The target is the bacterial medium/long-chain acyl-CoA thioesterase YigI: MGDFDIREQIQASLDASPFAVFCGFRAEEADKAAGRLVLRMPMRPDMERLADSGQMHGGPIACLIDTAGCYAATLVLGHGVPTINFRTDYLRPVIDSGLTAVAVVRRAGRTVTVADVDVFDDRERLVATGRATFGSRAG

The starting binder is a 117-residue nanobody: EVQLVESGGGLVQPGRSLTLSCAASGFSLRFAYMGWYRQAPGKQRELVAAIFGARTDYADSVKGRFTISRDNAKNSIYLQMNSLRPEDTALYYCAAGPSADSGFKYWGQGTQVTVSS

Co-folded model of the target and the binder:
């Protein structure tokens, strides 16, 4: 049993999910001690709100927040968890940009785990934020 | 282990400039909430400047004179201090948190800045 890279383990889990592969999620950083995950999502044509607009639809953004929060919780808890709810605040239109989500676990309780997620565009502007609540038990 | 190491402090004359550096290890500064604090003798520690993504914020007492910046490749933040005044004399601390909502969890040991004739 050698050492393993927790970021690579998170990426392997994402790669096993057809929907995560469809979104192109890439785990860029994972820090179990800080309860922090950095997740990248590229811009893809199928994510456009309107054809040829370059503007990303809010759906992929919400999905990124849910997924980044979920995997941050997984990083801390050591197993996958179900989403109870999450909130997305859209702060700035996303034009011609991929996104980077930074998820941080606020509290990992026995029953519920809460994570905050900040989403940045390629110019490092905050474009969305959210809070997600997960069941702490494997789900 | 997360470590923040400040450098660049020293004794300078009023009106001169100084650049502080804070190098992080064990923690990525990209999109982290980072700040510079200072504490003068007999005073409470105060926030001087903060950086979060592309956003920067400054205390009113340093606006226009101090600039915070981040170099992700060097995993470092900087504080450029221009037009230094005796009132800027303090121990300057680098601080970090994983996000704005997490607060500052990590602190450096500080670097002394003394502005005197």
């Amino acid at each position: 049993m050698g050492d393993f890279d927790i970021r690579e383990q998170i990426q392997a889990s994402l790669d096993a999910s057809p929907f995560a592969v469809f979104c192109g999620f890439r785990a860029e950083e994972a820090d179990k001690a800080a309860g922090r995950l950095v997740l990248r999502m590229p811009m893809r044509p199928d994510m456009e709100r309107l054809a040829d607009s370059g503007q990303m639809h809010g759906g992929p953004i919400a999905c990124l927040i849910d997924t980044a929060g979920c995997y941050a919780a997984t990083l801390v808890l050591g197993h996958g968890v179900p989403t109870i709810n999450f909130r997305t605040d859209y702060l700035r239109p996303v034009i011609d940009s991929g996104l980077t989500a930074v998820a941080v676990v606020r509290r990992a309780g026995r029953t519920v785990t809460v994570a905050d997620v900040d989403v940045f565009d390629d110019r490092e502007r905050l474009v969305a934020t959210g809070r997600a609540t997960f069941g702490s038990r494997a789900g | 282990e997360v470590q923040l190491v400040e450098s660049g402090g020293g004794l300078v004359q009023p009106g001169r400039s100084l650049t502080l550096s804070c190098a992080a290890s064990g923690f990525s500064l990209r999109f982290a909430y980072m700040g510079w604090y200072r504490q003068a003798p007999g005073k409470q520690r105060e926030l001087v400047a903060a950086i979060f993504g592309a956003r920067t914020d400054y205390a009113d007492s340093v606006k226009g004179r101090f600039t915070i910046s981040r170099d992700n490749a060097k995993n470092s933040i900087y504080l450029q201090m221009n037009s230094l005044r005796p009132e800027d004399t303090a121990l300057y601390y680098c601080a970090a948190g994983p996000s704005a909502d997490s607060g500052f969890k990590y602190w450096g040991q500080g670097t002394q800045v003394t502005v005197s004739s």

The site spans strands bearing the target's hydrophobic Val102, Val104 and Phe120 and charged Arg36, Arg106 and Asp118, plus a loop containing Glu124. Numbering runs sequentially along each chain, without an antibody scheme.

All structures and outcomes here are computed, and none comes from an experiment. Each variant is made from, and compared with, the best design so far, called the incumbent.

## Histidine at 31

Would histidine in place of the binder's Phe31 make predicted binding better or worse? Worse. In CDR1, phenylalanine rests against the target's Thr100, Val102, Phe120 and Glu124. With histidine, no reliable binding arrangement emerges, perhaps because a smaller, more polar ring suits this largely hydrophobic patch poorly.

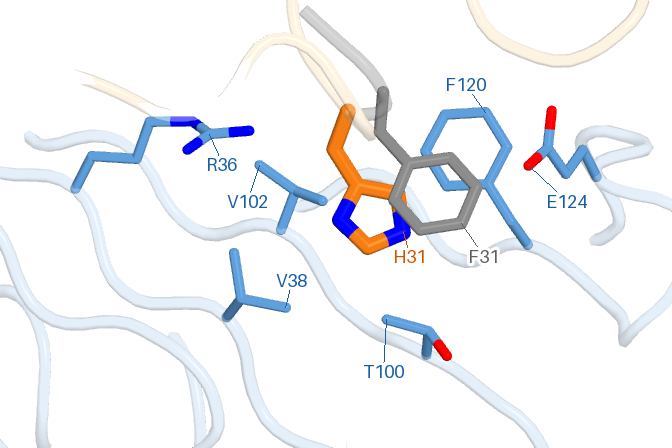
Histidine (orange) in place of Phe31 (gray), overlaid on the earlier design's pose, with target residues including Thr100, Val102 and Phe120 in blue. The close-ups each come from a single predicted structure, whose polar contacts are dashed; the description keeps to bonds found in a majority of the models.

## Tyrosine at 31

True or false: tyrosine in place of the binder's Phe31 weakens predicted binding? True. Tyrosine adds only a hydroxyl to the ring, yet the nanobody can no longer be placed with confidence. The patch may disfavor polar groups.

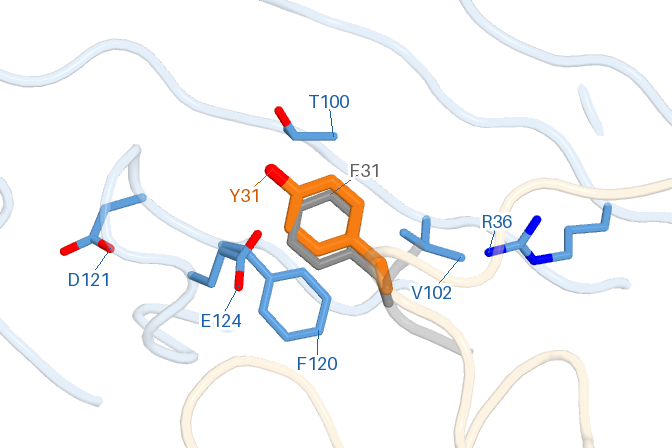
Tyrosine in place of Phe31, with target residues including Thr100, Val102 and Phe120.

## Arginine at 32

How does arginine in place of the binder's Ala32 compare in predicted affinity? It falls short of the incumbent. This CDR1 alanine only grazes the target's Arg36. The variant has no dependable pose, so repulsion between the arginines remains a guess.

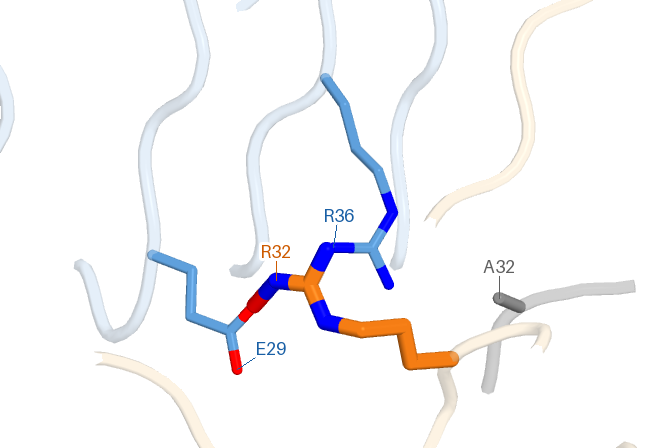
Arginine in place of Ala32, with the target's Glu29 and Arg36.

## Glutamine at 32

Would glutamine in place of the binder's Ala32 help or hurt modelled binding? It hurts. The pose is again uncertain, and since glutamine is neutral, charge repulsion from the target's Arg36 cannot explain both losses.

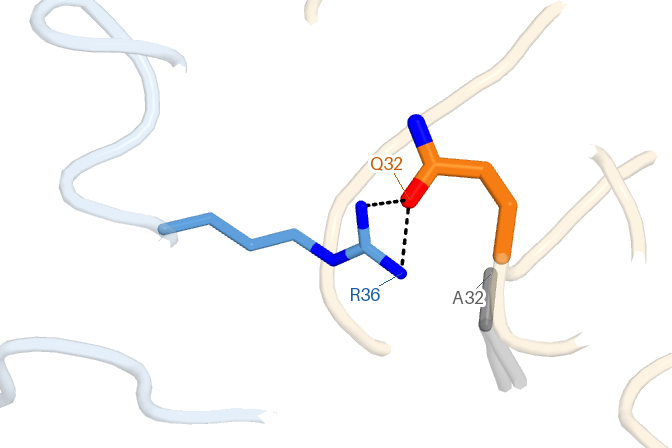
Glutamine in place of Ala32, with the target's Arg36.

## Threonine at 99

Is it true that threonine in place of the binder's Ser99 lowers predicted affinity? No, it stays about the same, and serine remains. This CDR3 serine brushes the target's Val104 and Asp118, whereas threonine, with its extra methyl, settles against Val104. Elsewhere, the binder's Phe52 gains contact with the target's Leu126, while its Ala54 loses packing against the target's Glu124. These changes may cancel.

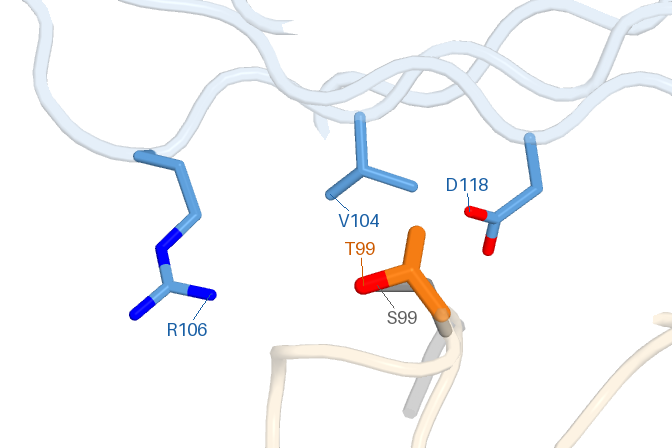
Threonine in place of Ser99, with the target's Val104, Arg106 and Asp118.

## Tyrosine at 32

How does tyrosine in place of the binder's Ala32 fare? It is predicted to bind better and becomes the incumbent. Tyrosine lies against the target's Arg36, which alanine hardly reaches. A flat ring plausibly offers arginine a surface that the flexible arginine and glutamine replacements cannot.

Neighboring contacts shift too. The binder's Phe31 takes over from Arg30 in making a backbone hydrogen bond to the target's Arg36. Arg30 switches its salt bridge from the target's Glu28 to Glu124, and the binder's Ser28 loses its hydrogen bond to the target's Glu29.

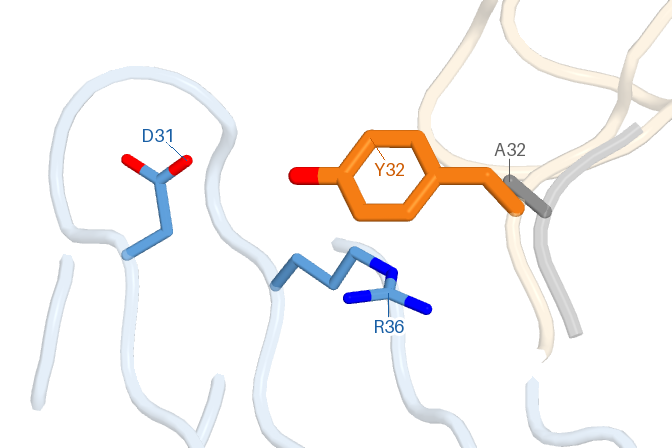
Tyrosine in place of Ala32, with the target's Asp31 and Arg36.

## Aspartate at 54

Would aspartate in place of the binder's Ala54 raise or lower predicted affinity? It lowers it. At this CDR2 position, both residues form a backbone-to-backbone hydrogen bond with the target's Glu124 and lean against Glu124 and Arg125. The contacts do not explain the loss.

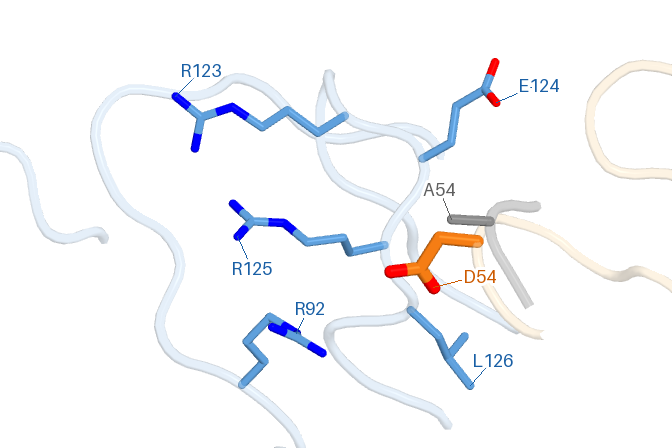
Aspartate in place of Ala54, with target residues including Arg123, Glu124 and Arg125.

## Tyrosine at 31, beside Tyr32

True or false: with Tyr32 present, tyrosine in place of the binder's Phe31 weakens modelled binding? True. Both rings touch the same target residues, and the backbone bond to the target's Arg36 persists. The hydroxyl gains no hydrogen bond, so it may be shedding water without compensation.

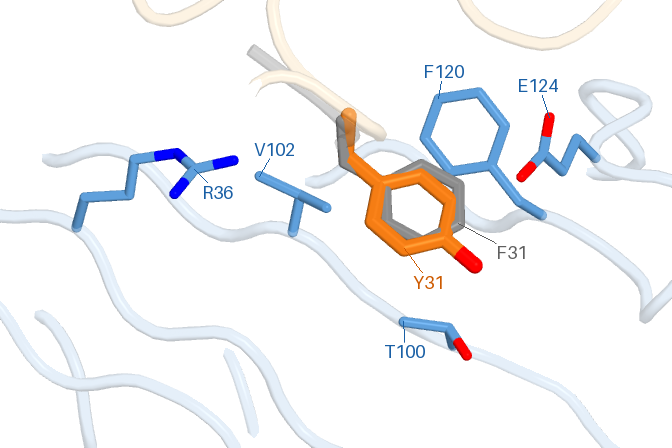
Tyrosine in place of Phe31, with the target's Arg36, Thr100, Val102, Phe120 and Glu124.

## Lysine at 54

How does lysine in place of the binder's Ala54 compare in expected affinity? It falls far short of the incumbent. Alanine's fit against the target's Glu124 and Arg125 gives way to an uncertain pose. With both charges now having lost, this loop may prefer a small, neutral neighbor.

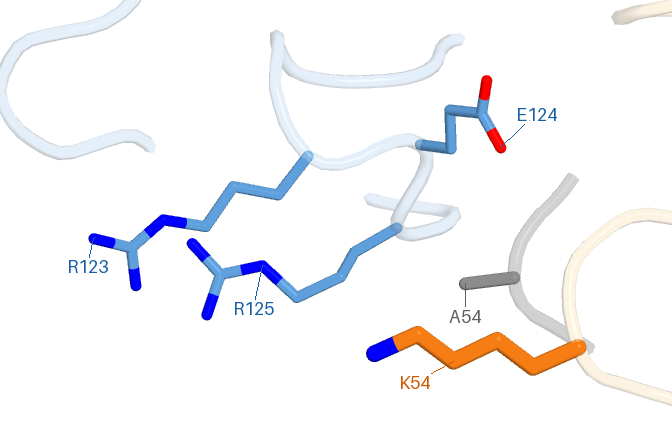
Lysine in place of Ala54, with the target's Arg123, Glu124 and Arg125.

## Tyrosine at 52

Would tyrosine in place of the binder's Phe52 make predicted binding better or worse? Far better, and this variant becomes the incumbent. The CDR2 ring still sits against the target's Asp118 and Phe120, and now also hydrogen-bonds to Asp118. The gain probably comes from giving the carboxylate a donor while preserving the aromatic packing.

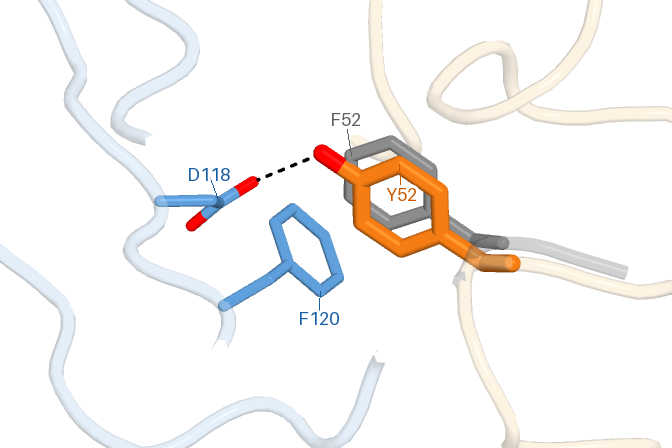
Tyrosine in place of Phe52, with the target's Asp118 and Phe120.

## Arginine at 52

Is it true that arginine in place of the binder's Tyr52 reduces predicted affinity? Yes, greatly. Arginine could in principle pair with the target's Asp118, but no trustworthy pose results. The ring's contact with the target's Phe120 may matter more than complementary charge.

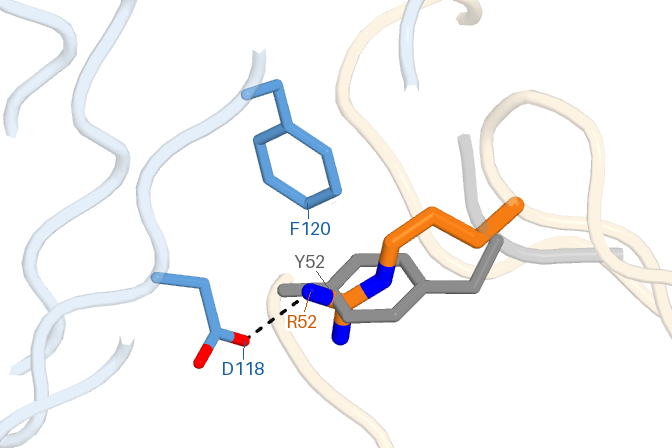
Arginine in place of Tyr52, with the target's Asp118 and Phe120.

## Aspartate at 54, with Tyr52

How does aspartate in place of the binder's Ala54 compare now? It closely matches the incumbent in predicted affinity, and alanine stays. Contacts with the target's Glu124 and Arg125 are again unchanged. The cost of a replacement apparently depends on the rest of the binder.

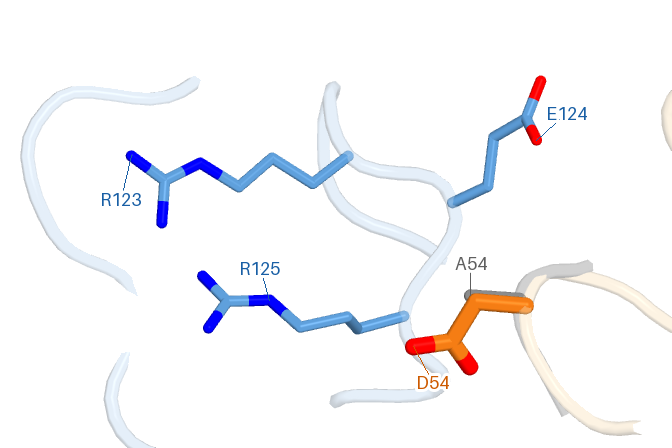
Aspartate in place of Ala54, with the target's Arg123, Glu124 and Arg125.

## Aspartate at 102

Would aspartate in place of the binder's Ser102 strengthen or weaken computed binding? It weakens it. This CDR3 serine skims the target's Val104 and Arg106, while aspartate forms a salt bridge with Arg106. That contact does not explain the loss, though it may fail to repay the cost of taking a charge out of water.

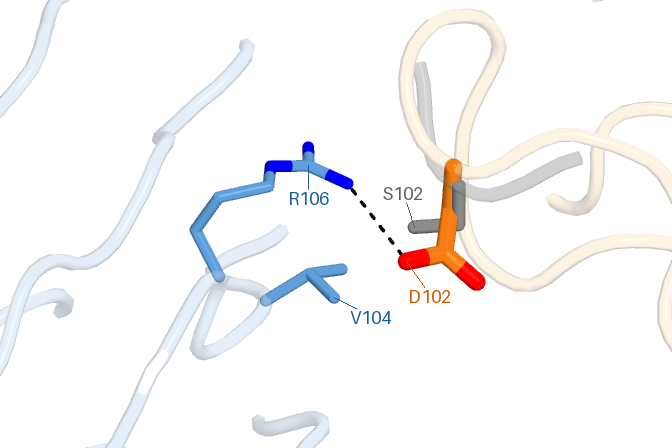
Aspartate in place of Ser102, with the target's Val104 and Arg106.

## Leucine at 53

True or false: leucine in place of the binder's Gly53 weakens predicted binding? True, by a wide margin. This CDR2 glycine has only glancing contact with the target's Phe120 and Glu124, and leucine leaves the pose unresolved. The loop may need glycine's small size or its backbone freedom.

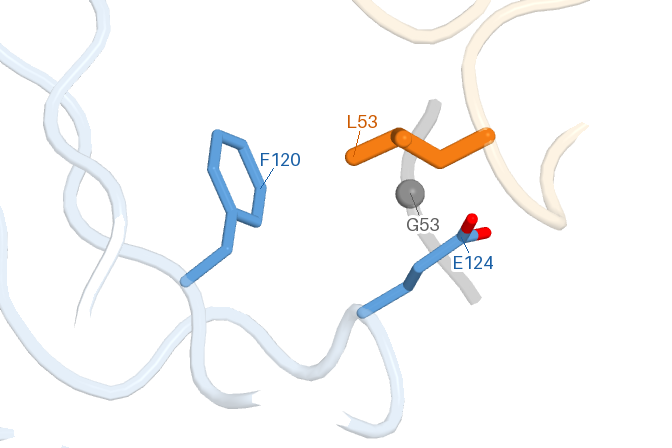
Leucine in place of Gly53, with the target's Phe120 and Glu124.

## Threonine at 102

How does threonine in place of the binder's Ser102 fare? Its predicted affinity is about level with the incumbent's, so serine stays. Threonine makes fuller contact with the target's Val104, but as at position 99, this brings no clear benefit.

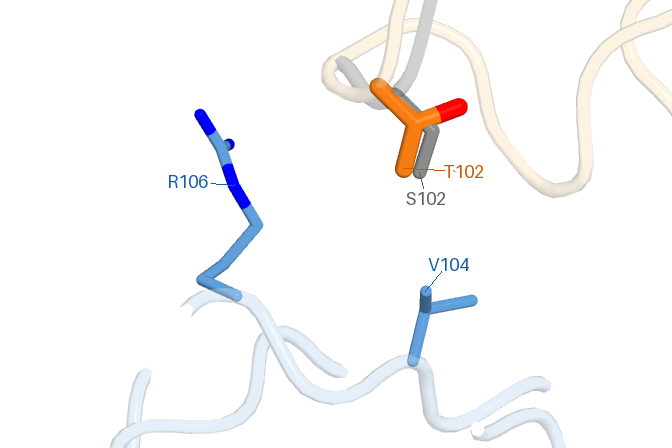
Threonine in place of Ser102, with the target's Val104 and Arg106.

## Glycine at 101

Would glycine in place of the binder's Asp101 help or hurt predicted binding? It helps, and the variant becomes the incumbent. This CDR3 aspartate sits near the target's Asp116, another negative charge. Glycine keeps the backbone hydrogen bond to the target's Arg106 and probably relieves repulsion, although added flexibility could also contribute.

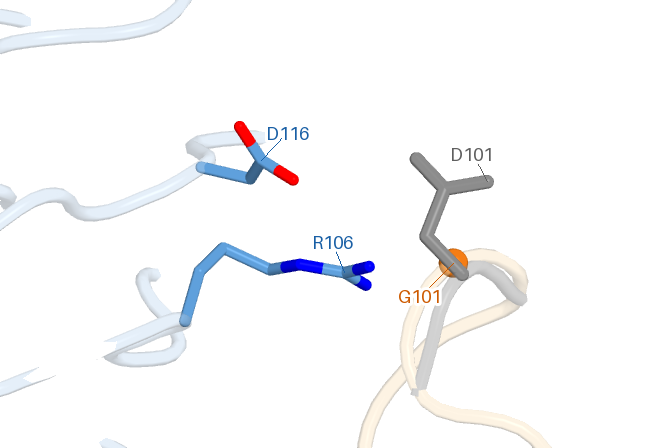
Glycine in place of Asp101, with the target's Arg106 and Asp116.

## Glutamine at 105

Is it true that glutamine in place of the binder's Lys105 lowers modelled affinity? No, it is about the same, and lysine stays. This CDR3 lysine has no consistent target contact. Glutamine just reaches the target's Ala34, and the binder's Pro98 gains packing against the target's Arg36, without evident advantage.

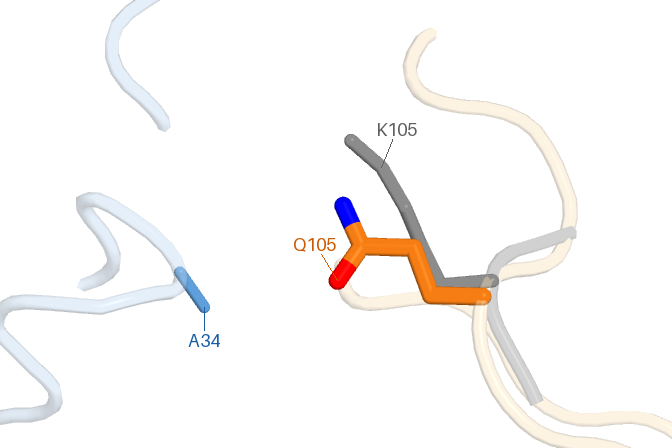
Glutamine in place of Lys105, with the target's Ala34.

## The resulting design

The overall best carries Tyr32, Tyr52 and Gly101: EVQLVESGGGLVQPGRSLTLSCAASGFSLRFYYMGWYRQAPGKQRELVAAIYGARTDYADSVKGRFTISRDNAKNSIYLQMNSLRPEDTALYYCAAGPSAGSGFKYWGQGTQVTVSS

It is predicted to bind far better than the starting nanobody, with a confidently modelled interface.

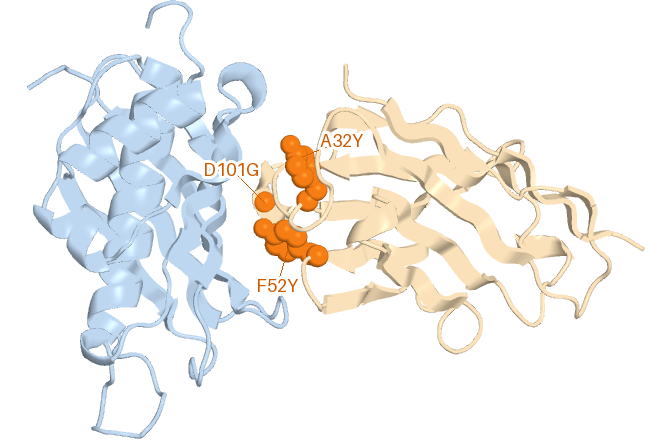
The final complex, with the target pale blue, the binder pale orange and side chains that differ from the start as orange spheres.

The predictions favor three aromatic residues on the binder: phenylalanine at 31 on the target's hydrophobic patch, tyrosine at 32 against its Arg36, and tyrosine at 52 bonding to its Asp118. They also favor small residues, with glycine at 53, alanine at 54 beside the target's loop, and glycine at 101 near its Asp116. The binder's Arg30 and framework Arg70 and Asn72 engage the target's Glu124, and its Pro98 contacts the target's Arg36 and Val104, though no variant tests these positions.

The predictions argue against polar rings at binder position 31, arginine or glutamine at 32, arginine at 52, bulky side chains at 53 or 54, and aspartate at 101 or 102, even where it forms a salt bridge.